Student: The target is a transmembrane protein from Hyphomicrobiales, possibly just one domain of it: MWRGSANIGLMCIGLLYLTAEVQGQAMTPMRGEITSYADEFAVRVAPHNPYRHRIEVAIRVYDEKFRPIRARVSDSRIGLAGGATRRVLVIVPFEGTRNRRVRICAESIPYPKATTRIRAQICGRFMARRVQ

The starting antibody Fv, numbered sequentially along each chain, is: VH: QVQLVQSGAEVKKPGASVKVSCKVSGYTSTVYIIHWVRQAPGKGLEWMGGFLPELNFPIYAQKFQGRVTMTEDTSTDTAYMELSSLRSEDTAVYYCATLDFSSDEGSRIDPWGRGTLVTVSS VL: QSALTQPPSASGSPGQSVTISCTGTSSDIGGSDYVSWYQQHPGKAPKLMIYEVSKRPSGVPDRFSGSKSGNTASLTVSGLQAEDEADYYCSSEENYPVKYVFGTGTKVTVL

Folding the sequences together gives this model.
């Protein structure tokens, strides 16, 4: 199975974003539209470690302006061996809206022992609609 | 090994409700989905919904929205599916099945319960 | 949500191959790697034969193979044996909500 995707992220906390063409995606899916019949919606994401070494990945949820959103996450911090993938469930409230756009991000520090630690952030973009 | 033991067959009248149970044992993962799938006599498989116990969140198929409730009792590791306002076309075998969400095999719906026959007749 | 479309029947002689199609849309088969195939004998619960398009669970013989192209998934049963006579269902996860859809089913007859 062969995928060629470039995943670009820019973290707001003193970071460099990394751009690379890799054999696989660092998280899937990278976008989507969700319909929900409840006051919350669910997204299944699958972060992937594109490096050959183990990384720790955090799952964070933001609005369109990268402000944190309260969400329930099945495993918000995961260790991934090189090339490994883990499935994570994310539940996001509508908070009184009928439509909500969110970013679900896989965040890591790929080289944590480097003098300057670079934070990587790969985000999917999702729009959810509440149907009543 | 994960085992799913379902409640016994039921006969109901139109307009009643039924609550089918599914006891889960042998669980080694902390995250998985309990799916409910039905099959009318001579018909195919129909997904009704799934319940995510770790997040206490059901996802229902649109067709059943408003008539179905899916829950779990964590003290007994027993999942429930309740279908209300029964009609004759709800006569079916009702299966529970699991999907282990914490592994790289998280798309496998396996194992399945043996099924619970619900007959709706007047 | 419409069921995934399968042919109602397929047949082959012992030792031959049968291929079953499963056609959906870009929101399920076309957009998801979470495609599965189930075998069901009369009076029994479905048995998982293929998951994630082409992976076999332990204990499923390699004569069962799966693939997809575009919005169509396929199950091939090679070296047909009498016990392969059963109903076969595909399923797919929808890409964005955690929802599933099953195919209409295919009755395989071994002649």
């Amino acid at each position: 199975m062969w995928r060629g995707s470039a995943n670009i992220g820019l973290m707001c906390i003193g970071l460099l974003y990394l751009t690379a063409e890799v054999q696989g995606q660092a998280m899937t899916p990278m976008r989507g539209e969700i319909t929900s019949y409840a006051d919350e919606f669910a997204v299944r994401v699958a972060p992937h470690n594109p490096y050959r070494h183990r990384i720790e990945v955090a799952i964070r949820v933001y609005d369109e302006k990268f402000r944190p959103i309260r969400a329930r996450v099945s495993d918000s911090r995961i260790g991934l061996a090189g090339g490994a993938t883990r499935r994570v469930l994310v539940i996001v409230p509508f908070e009184g809206t009928r439509n909500r756009r969110v970013r679900i991000c896989a965040e890591s520090i790929p080289y944590p022992k480097a003098t300057t630690r670079i934070r990587a952030q790969i985000c999917g973009r999702f729009m959810a609609r509440r149907v009543q | 090994q994960v085992q799913l033991v379902q409640s016994g067959a039921e006969v109901k009248k139109p307009g009643a409700s039924v609550k089918v149970s599914c006891k889960v044992s042998g669980y080694t993962s902390t995250v998985y989905i309990i799916h409910w799938v039905r099959q009318a006599p001579g018909k195919g498989l129909e997904w009704m919904g799934g319940f995510l116990p770790e997040l206490n969140f059901p996802i229902y198929a649109q067709k059943f929205q408003g008539r179905v409730t899916m829950t779990e009792d964590t003290s007994t590791d027993t999942a429930y599916m309740e279908l209300s306002s029964l009609r004759s076309e709800d006569t079916a075998v009702y299966y529970c099945a699991t999907l282990d969400f914490s592994s790289d095999e998280g798309s496998r719906i396996d194992p399945w319960g043996r099924g619970t026959l619900v007959t709706v007749s007047s | 949500q419409s069921a995934l479309t399968q042919p109602p029947s397929a047949s082959g002689s012992p030792g031959q191959s049968v291929t079953i199609s499963c056609t959906g849309t870009s929101s399920d088969i076309g957009g998801s790697d979470y495609v599965s195939w189930y075998q069901q004998h009369p009076g029994k619960a479905p048995k998982l034969m293929i998951y994630e398009v082409s992976k076999r669970p332990s204990g499923v013989p390699d004569r069962f193979s799966g693939s997809k192209s575009g919005n169509t998934a396929s199950l091939t049963v090679s070296g047909l044996q009498a016990e392969d006579e059963a109903d076969y269902y595909c399923s797919s996860e929808e890409n964005y909500p955690v929802k599933y859809v099953f195919g209409t089913g295919t009755k395989v007859t071994v002649l």

Tutor: The structures and binding effects we discuss, however plausible, are computed rather than measured.

Student: VH F57 rests against target E40, A42 and I91, while VL P97 grazes A42. Is VH F57K with VL P97Y predicted to enhance binding?

Tutor: No, predicted binding drops sharply, and no reliable pose emerges. Lysine may suit that partly nonpolar patch poorly, though either swap could be responsible.

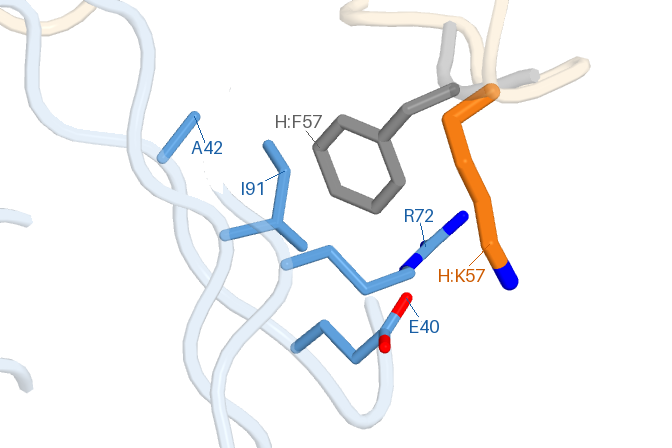
VH F57K overlaid on the earlier pose near target E40, A42 and I91, with the old side chain gray, the new orange and target residues blue. These views use one predicted model apiece and draw its polar contacts as dashes; the text follows the consensus of the predictions, so the two can differ.

Student: VH L55 touches target I91 and makes a backbone hydrogen bond with R72. Does VH L55I with VH F57I make a weaker predicted binder?

Tutor: Yes, far weaker, with no convincing pose. Both positions stay hydrophobic, so shape probably matters too.

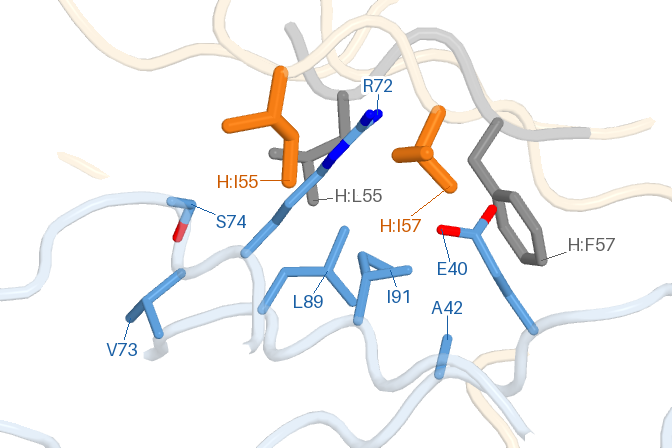
VH L55I and F57I near target A42, R72 and I91.

Student: VH S102 makes a backbone hydrogen bond with target R86, and VL Y96 covers P29, G32, E33 and I34. Are VH F57Y, VH S102G and VL Y96N together likely to gain or lose affinity?

Tutor: Likely to gain, so this becomes the reference. VH Y57 keeps target A42 and I91, and VH G102 keeps the backbone bond, which needs no side chain. VL N96 covers less, but VL N95 now touches target P29 and hydrogen-bonds to R44, perhaps compensating.

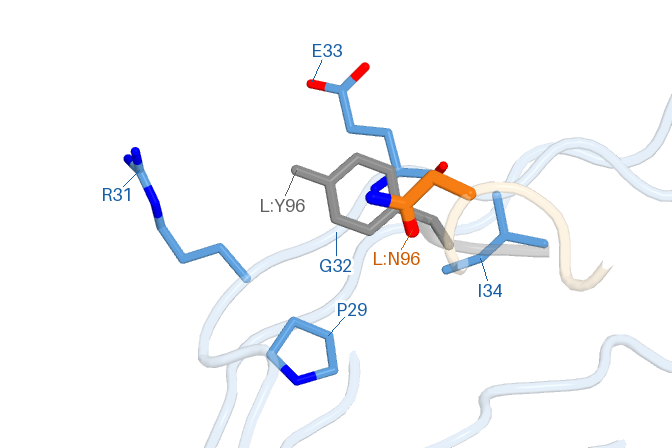
VL Y96N beside target P29, G32, E33 and I34.

Student: VH F101 contacts target R44, R87, V88 and L89, and VL Y34 contacts R87. Should VH F101I with VL Y34F enhance binding?

Tutor: Yes, in the predictions, and we carry both forward. VH I101 retains only target R87, but VL F34 reaches R44, A46 and R87. Losing the hydroxyl may let that ring settle against the arginine stems, though neither swap is tested alone.

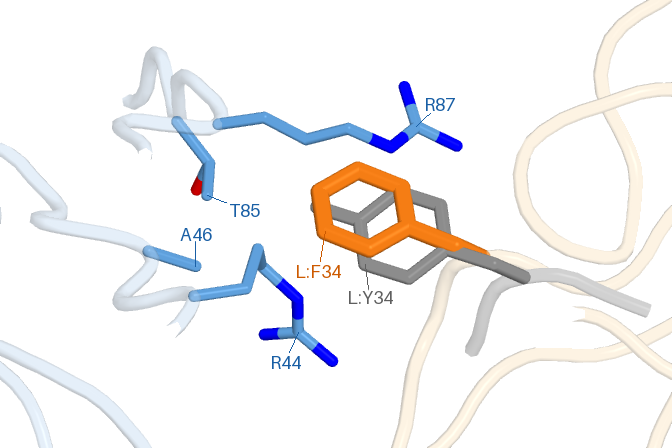
VL Y34F among target R44, A46, T85 and R87.

Student: VH Y57 lies on target A42 and I91, and VL S32 brushes R44. Does VH Y57Q with VL S32G weaken predicted binding?

Tutor: Yes, severely, and the pose becomes uncertain. Losing the ring at VH 57 is again a plausible cause.

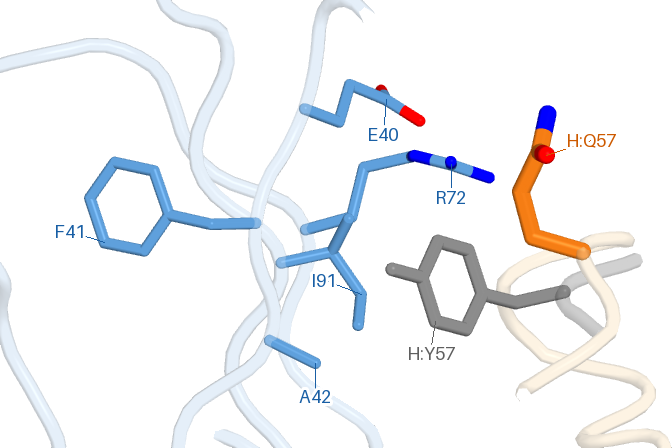
VH Y57Q superimposed on the earlier pose near target A42 and I91.

Student: VH S107 hydrogen-bonds to target R87, while VL K99 has no stable contact. Would VH S107G with VL K99S gain or lose affinity?

Tutor: It is expected to gain, and becomes the reference. VH G107 bonds to target R87 through backbone, VL F34 adds target T85, and VL S99 stays unengaged. Shedding a positive charge may help against this arginine-rich surface, but the contacts leave the cause unclear.

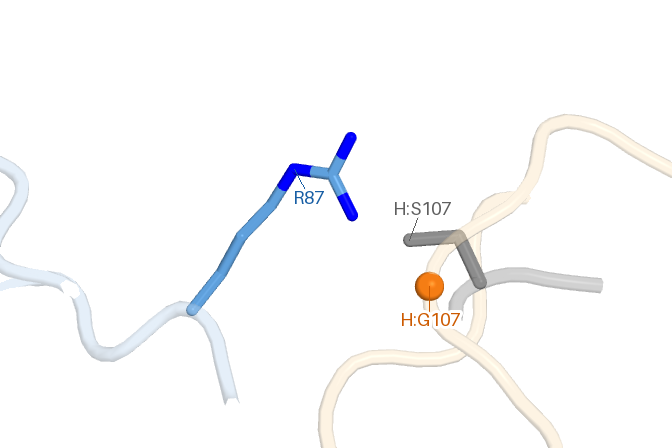
VH S107G beside target R87.

Student: VH I101 touches target R87, VL N96 now touches only E33, and VL D33 has no lasting contact. Do VH I101W, VL D33N and VL N96M enhance predicted binding?

Tutor: Yes, giving a new reference. VH W101 spans target R44, R87 and L89, and VL M96 covers P29, G32, E33 and I34, while VL N33 stays clear. The two larger side chains probably bury more surface.

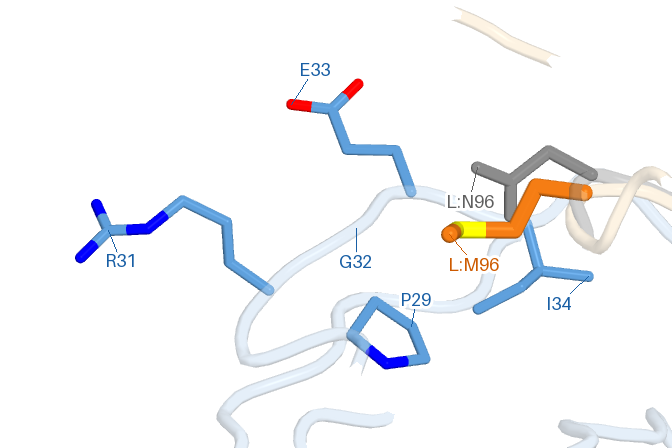
VL N96M against target P29, G32, E33 and I34.

Student: VH Y57 now meets target A42, L89 and I91, and VL V98 leans on R44. Does VH Y57K with VL V98N make a weaker binder?

Tutor: Yes, much weaker by prediction, without a trustworthy pose. Both swaps put polar groups where nonpolar packing seems useful.

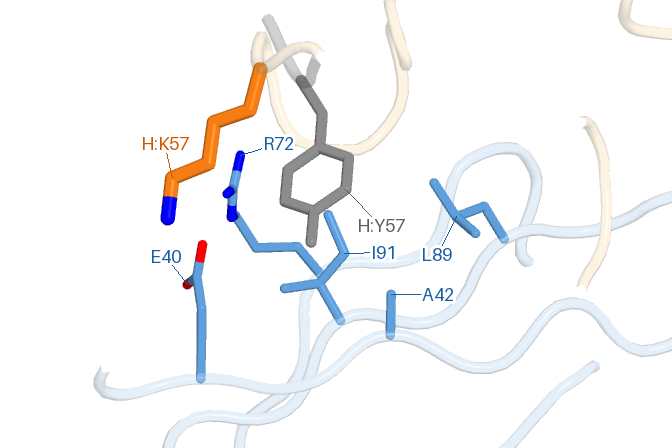
VH Y57K placed on the earlier pose near target A42, L89 and I91.

Student: VL P97 has no steady contact here. Is VL P97Y with VL V98N likely to gain or lose affinity?

Tutor: Likely to lose a great deal. VL Y97 only skims target E33 and I34, and VL N98 still meets R44, but several VH contacts disappear. Replacing the rigid proline may reshape the loop, or the valine may be missed.

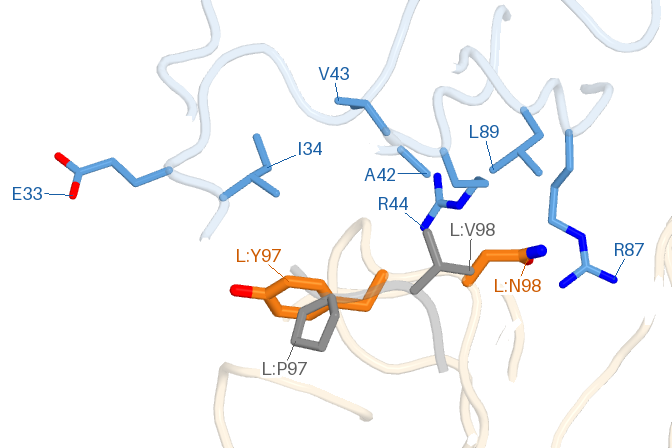
VL V98N and P97Y near target E33, I34 and R44.

Student: VL N95 touches target P29 and R44, hydrogen-bonding to the R44 backbone. Does VL N95Y with VH Y57K enhance binding?

Tutor: No, modelled binding falls steeply, and no dependable pose remains. Tyrosine may not fit asparagine's niche, but the lysine could explain the loss by itself.

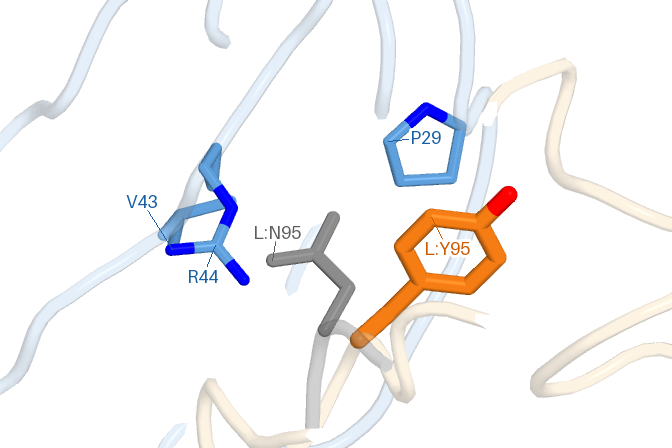
VL N95Y near target P29, V43 and R44.

Student: VH N56 makes no regular contact, VH L99 touches target R87, and VH W101 spans R44, R87 and L89. Do VH N56D, L99D and W101I make a weaker binder?

Tutor: Yes, a weaker one is predicted. VH D99 forms a salt bridge with target R87 and VH D56 stays unengaged, while VH I101 gives up target R44 and L89. The charge pair may not repay the lost packing.

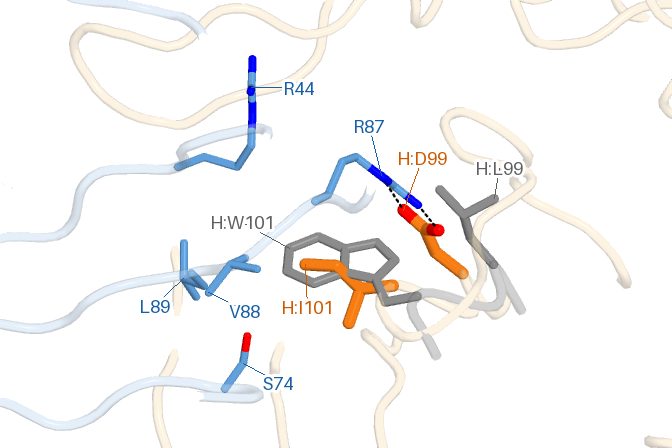
VH W101I and L99D near target R44, R87 and L89.

Student: VL S32 has no persistent contact in this reference. Would VL S32Y, VH Y57K and VL V98N gain or lose affinity?

Tutor: They are expected to lose heavily, with no credible pose. The last two already fare badly together, so we learn little about VL 32.

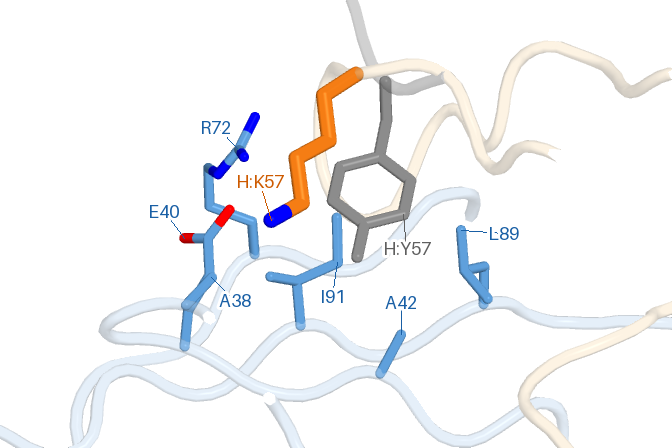
VH Y57K laid over the earlier pose near target A42, L89 and I91.

Student: VH L52 contacts target L89, VH S103 grazes R86, and VH E105 grazes R54 and A81. Should VH L52M, S103R and E105T enhance binding?

Tutor: No, they reduce computed binding. VH M52 adds target S74, VH R103 only brushes target R86, and VH T105 drifts out of contact. Adding a positive charge and removing a negative one near target arginines is probably unfavorable.

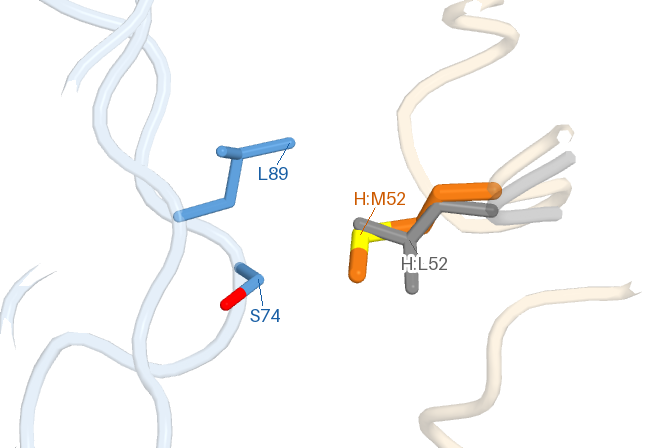
VH L52M beside target S74 and L89.

Student: VL M96 covers target P29, G32, E33 and I34, and VL V98 meets R44. Do VL M96Y, VL V98L and VH E105S weaken predicted binding?

Tutor: Yes, greatly. VL Y96 adds target F126, VL L98 keeps target R44, and VH S105 makes no steady contact. Elsewhere, packing against target R87 and T85 thins, so the extra bulk may shift the fit.

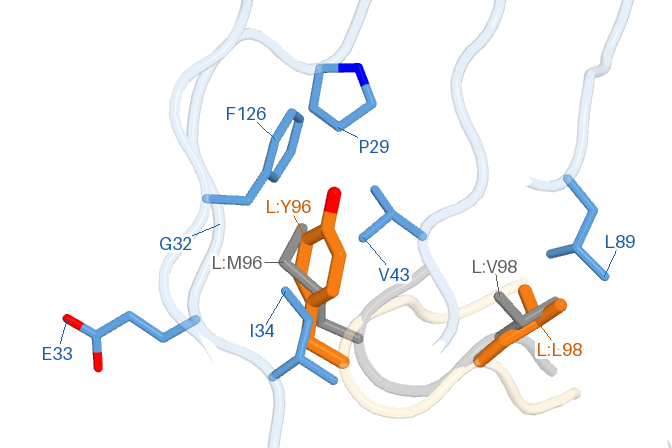
VL M96Y and V98L near target P29, E33, I34 and F126.

Student: Take VH W101, on target R44, R87 and L89, and VL V98, on R44. Is VH W101I with VL V98N likely to gain or lose affinity?

Tutor: Likely to lose substantially. VL N98 hydrogen-bonds to the backbone of target A42 and R44, but VH I101 holds only target R87, and VH L55 and Y57 lose target L89. The new bonds apparently cannot replace that packing.

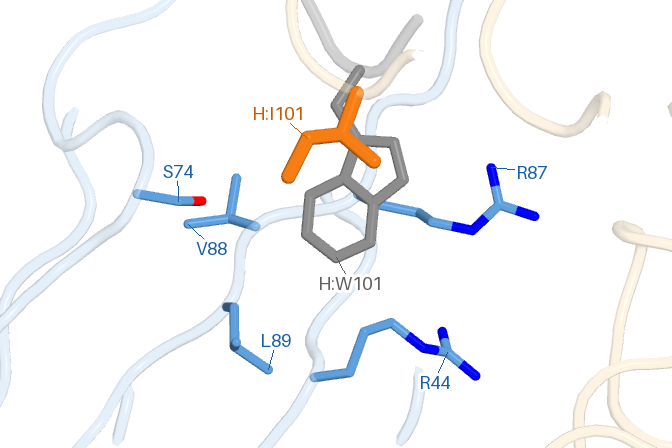
VH W101I near target R44, R87 and L89.

Student: Which design comes out best?

Tutor: The reference carrying VH F57Y, F101W, S102G and S107G with VL D33N, Y34F, Y96M and K99S. It has a confident modelled interface and is predicted to bind far better than the start: VH: QVQLVQSGAEVKKPGASVKVSCKVSGYTSTVYIIHWVRQAPGKGLEWMGGFLPELNYPIYAQKFQGRVTMTEDTSTDTAYMELSSLRSEDTAVYYCATLDWGSDEGGRIDPWGRGTLVTVSS VL: QSALTQPPSASGSPGQSVTISCTGTSSDIGGSNFVSWYQQHPGKAPKLMIYEVSKRPSGVPDRFSGSKSGNTASLTVSGLQAEDEADYYCSSEENMPVSYVFGTGTKVTVL

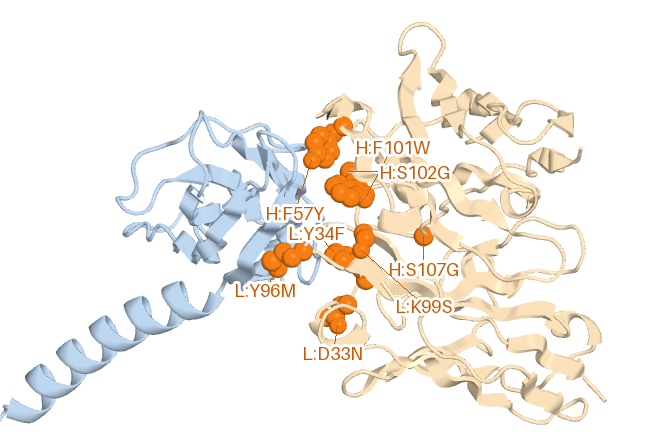
The final complex, target pale blue and binder pale orange, with side chains that differ from the start as orange spheres.

Student: What does this target want from a binder?

Tutor: The predictions favor an aromatic ring at VH 57, with leucines at VH 52 and 55, over the patch formed by target A42, L89 and I91. Around target R44 and R87, they favor tryptophan at VH 101, phenylalanine at VL 34 and compact valine at VL 98. VL M96 covers target P29 and G32 through I34, while VL N95 bonds to the R44 backbone. Acidic partners complete the fit: VL E93 pairs with target R44 and R87, and VH D104 with R86. Glycine suffices at VH 102 and 107.

They disfavor losing the VH 57 ring, replacing VL P97 or V98, adding positive charge near the target's arginines, and trading broad packing for isolated polar bonds. Since swaps always come in groups, each residue's share remains an inference.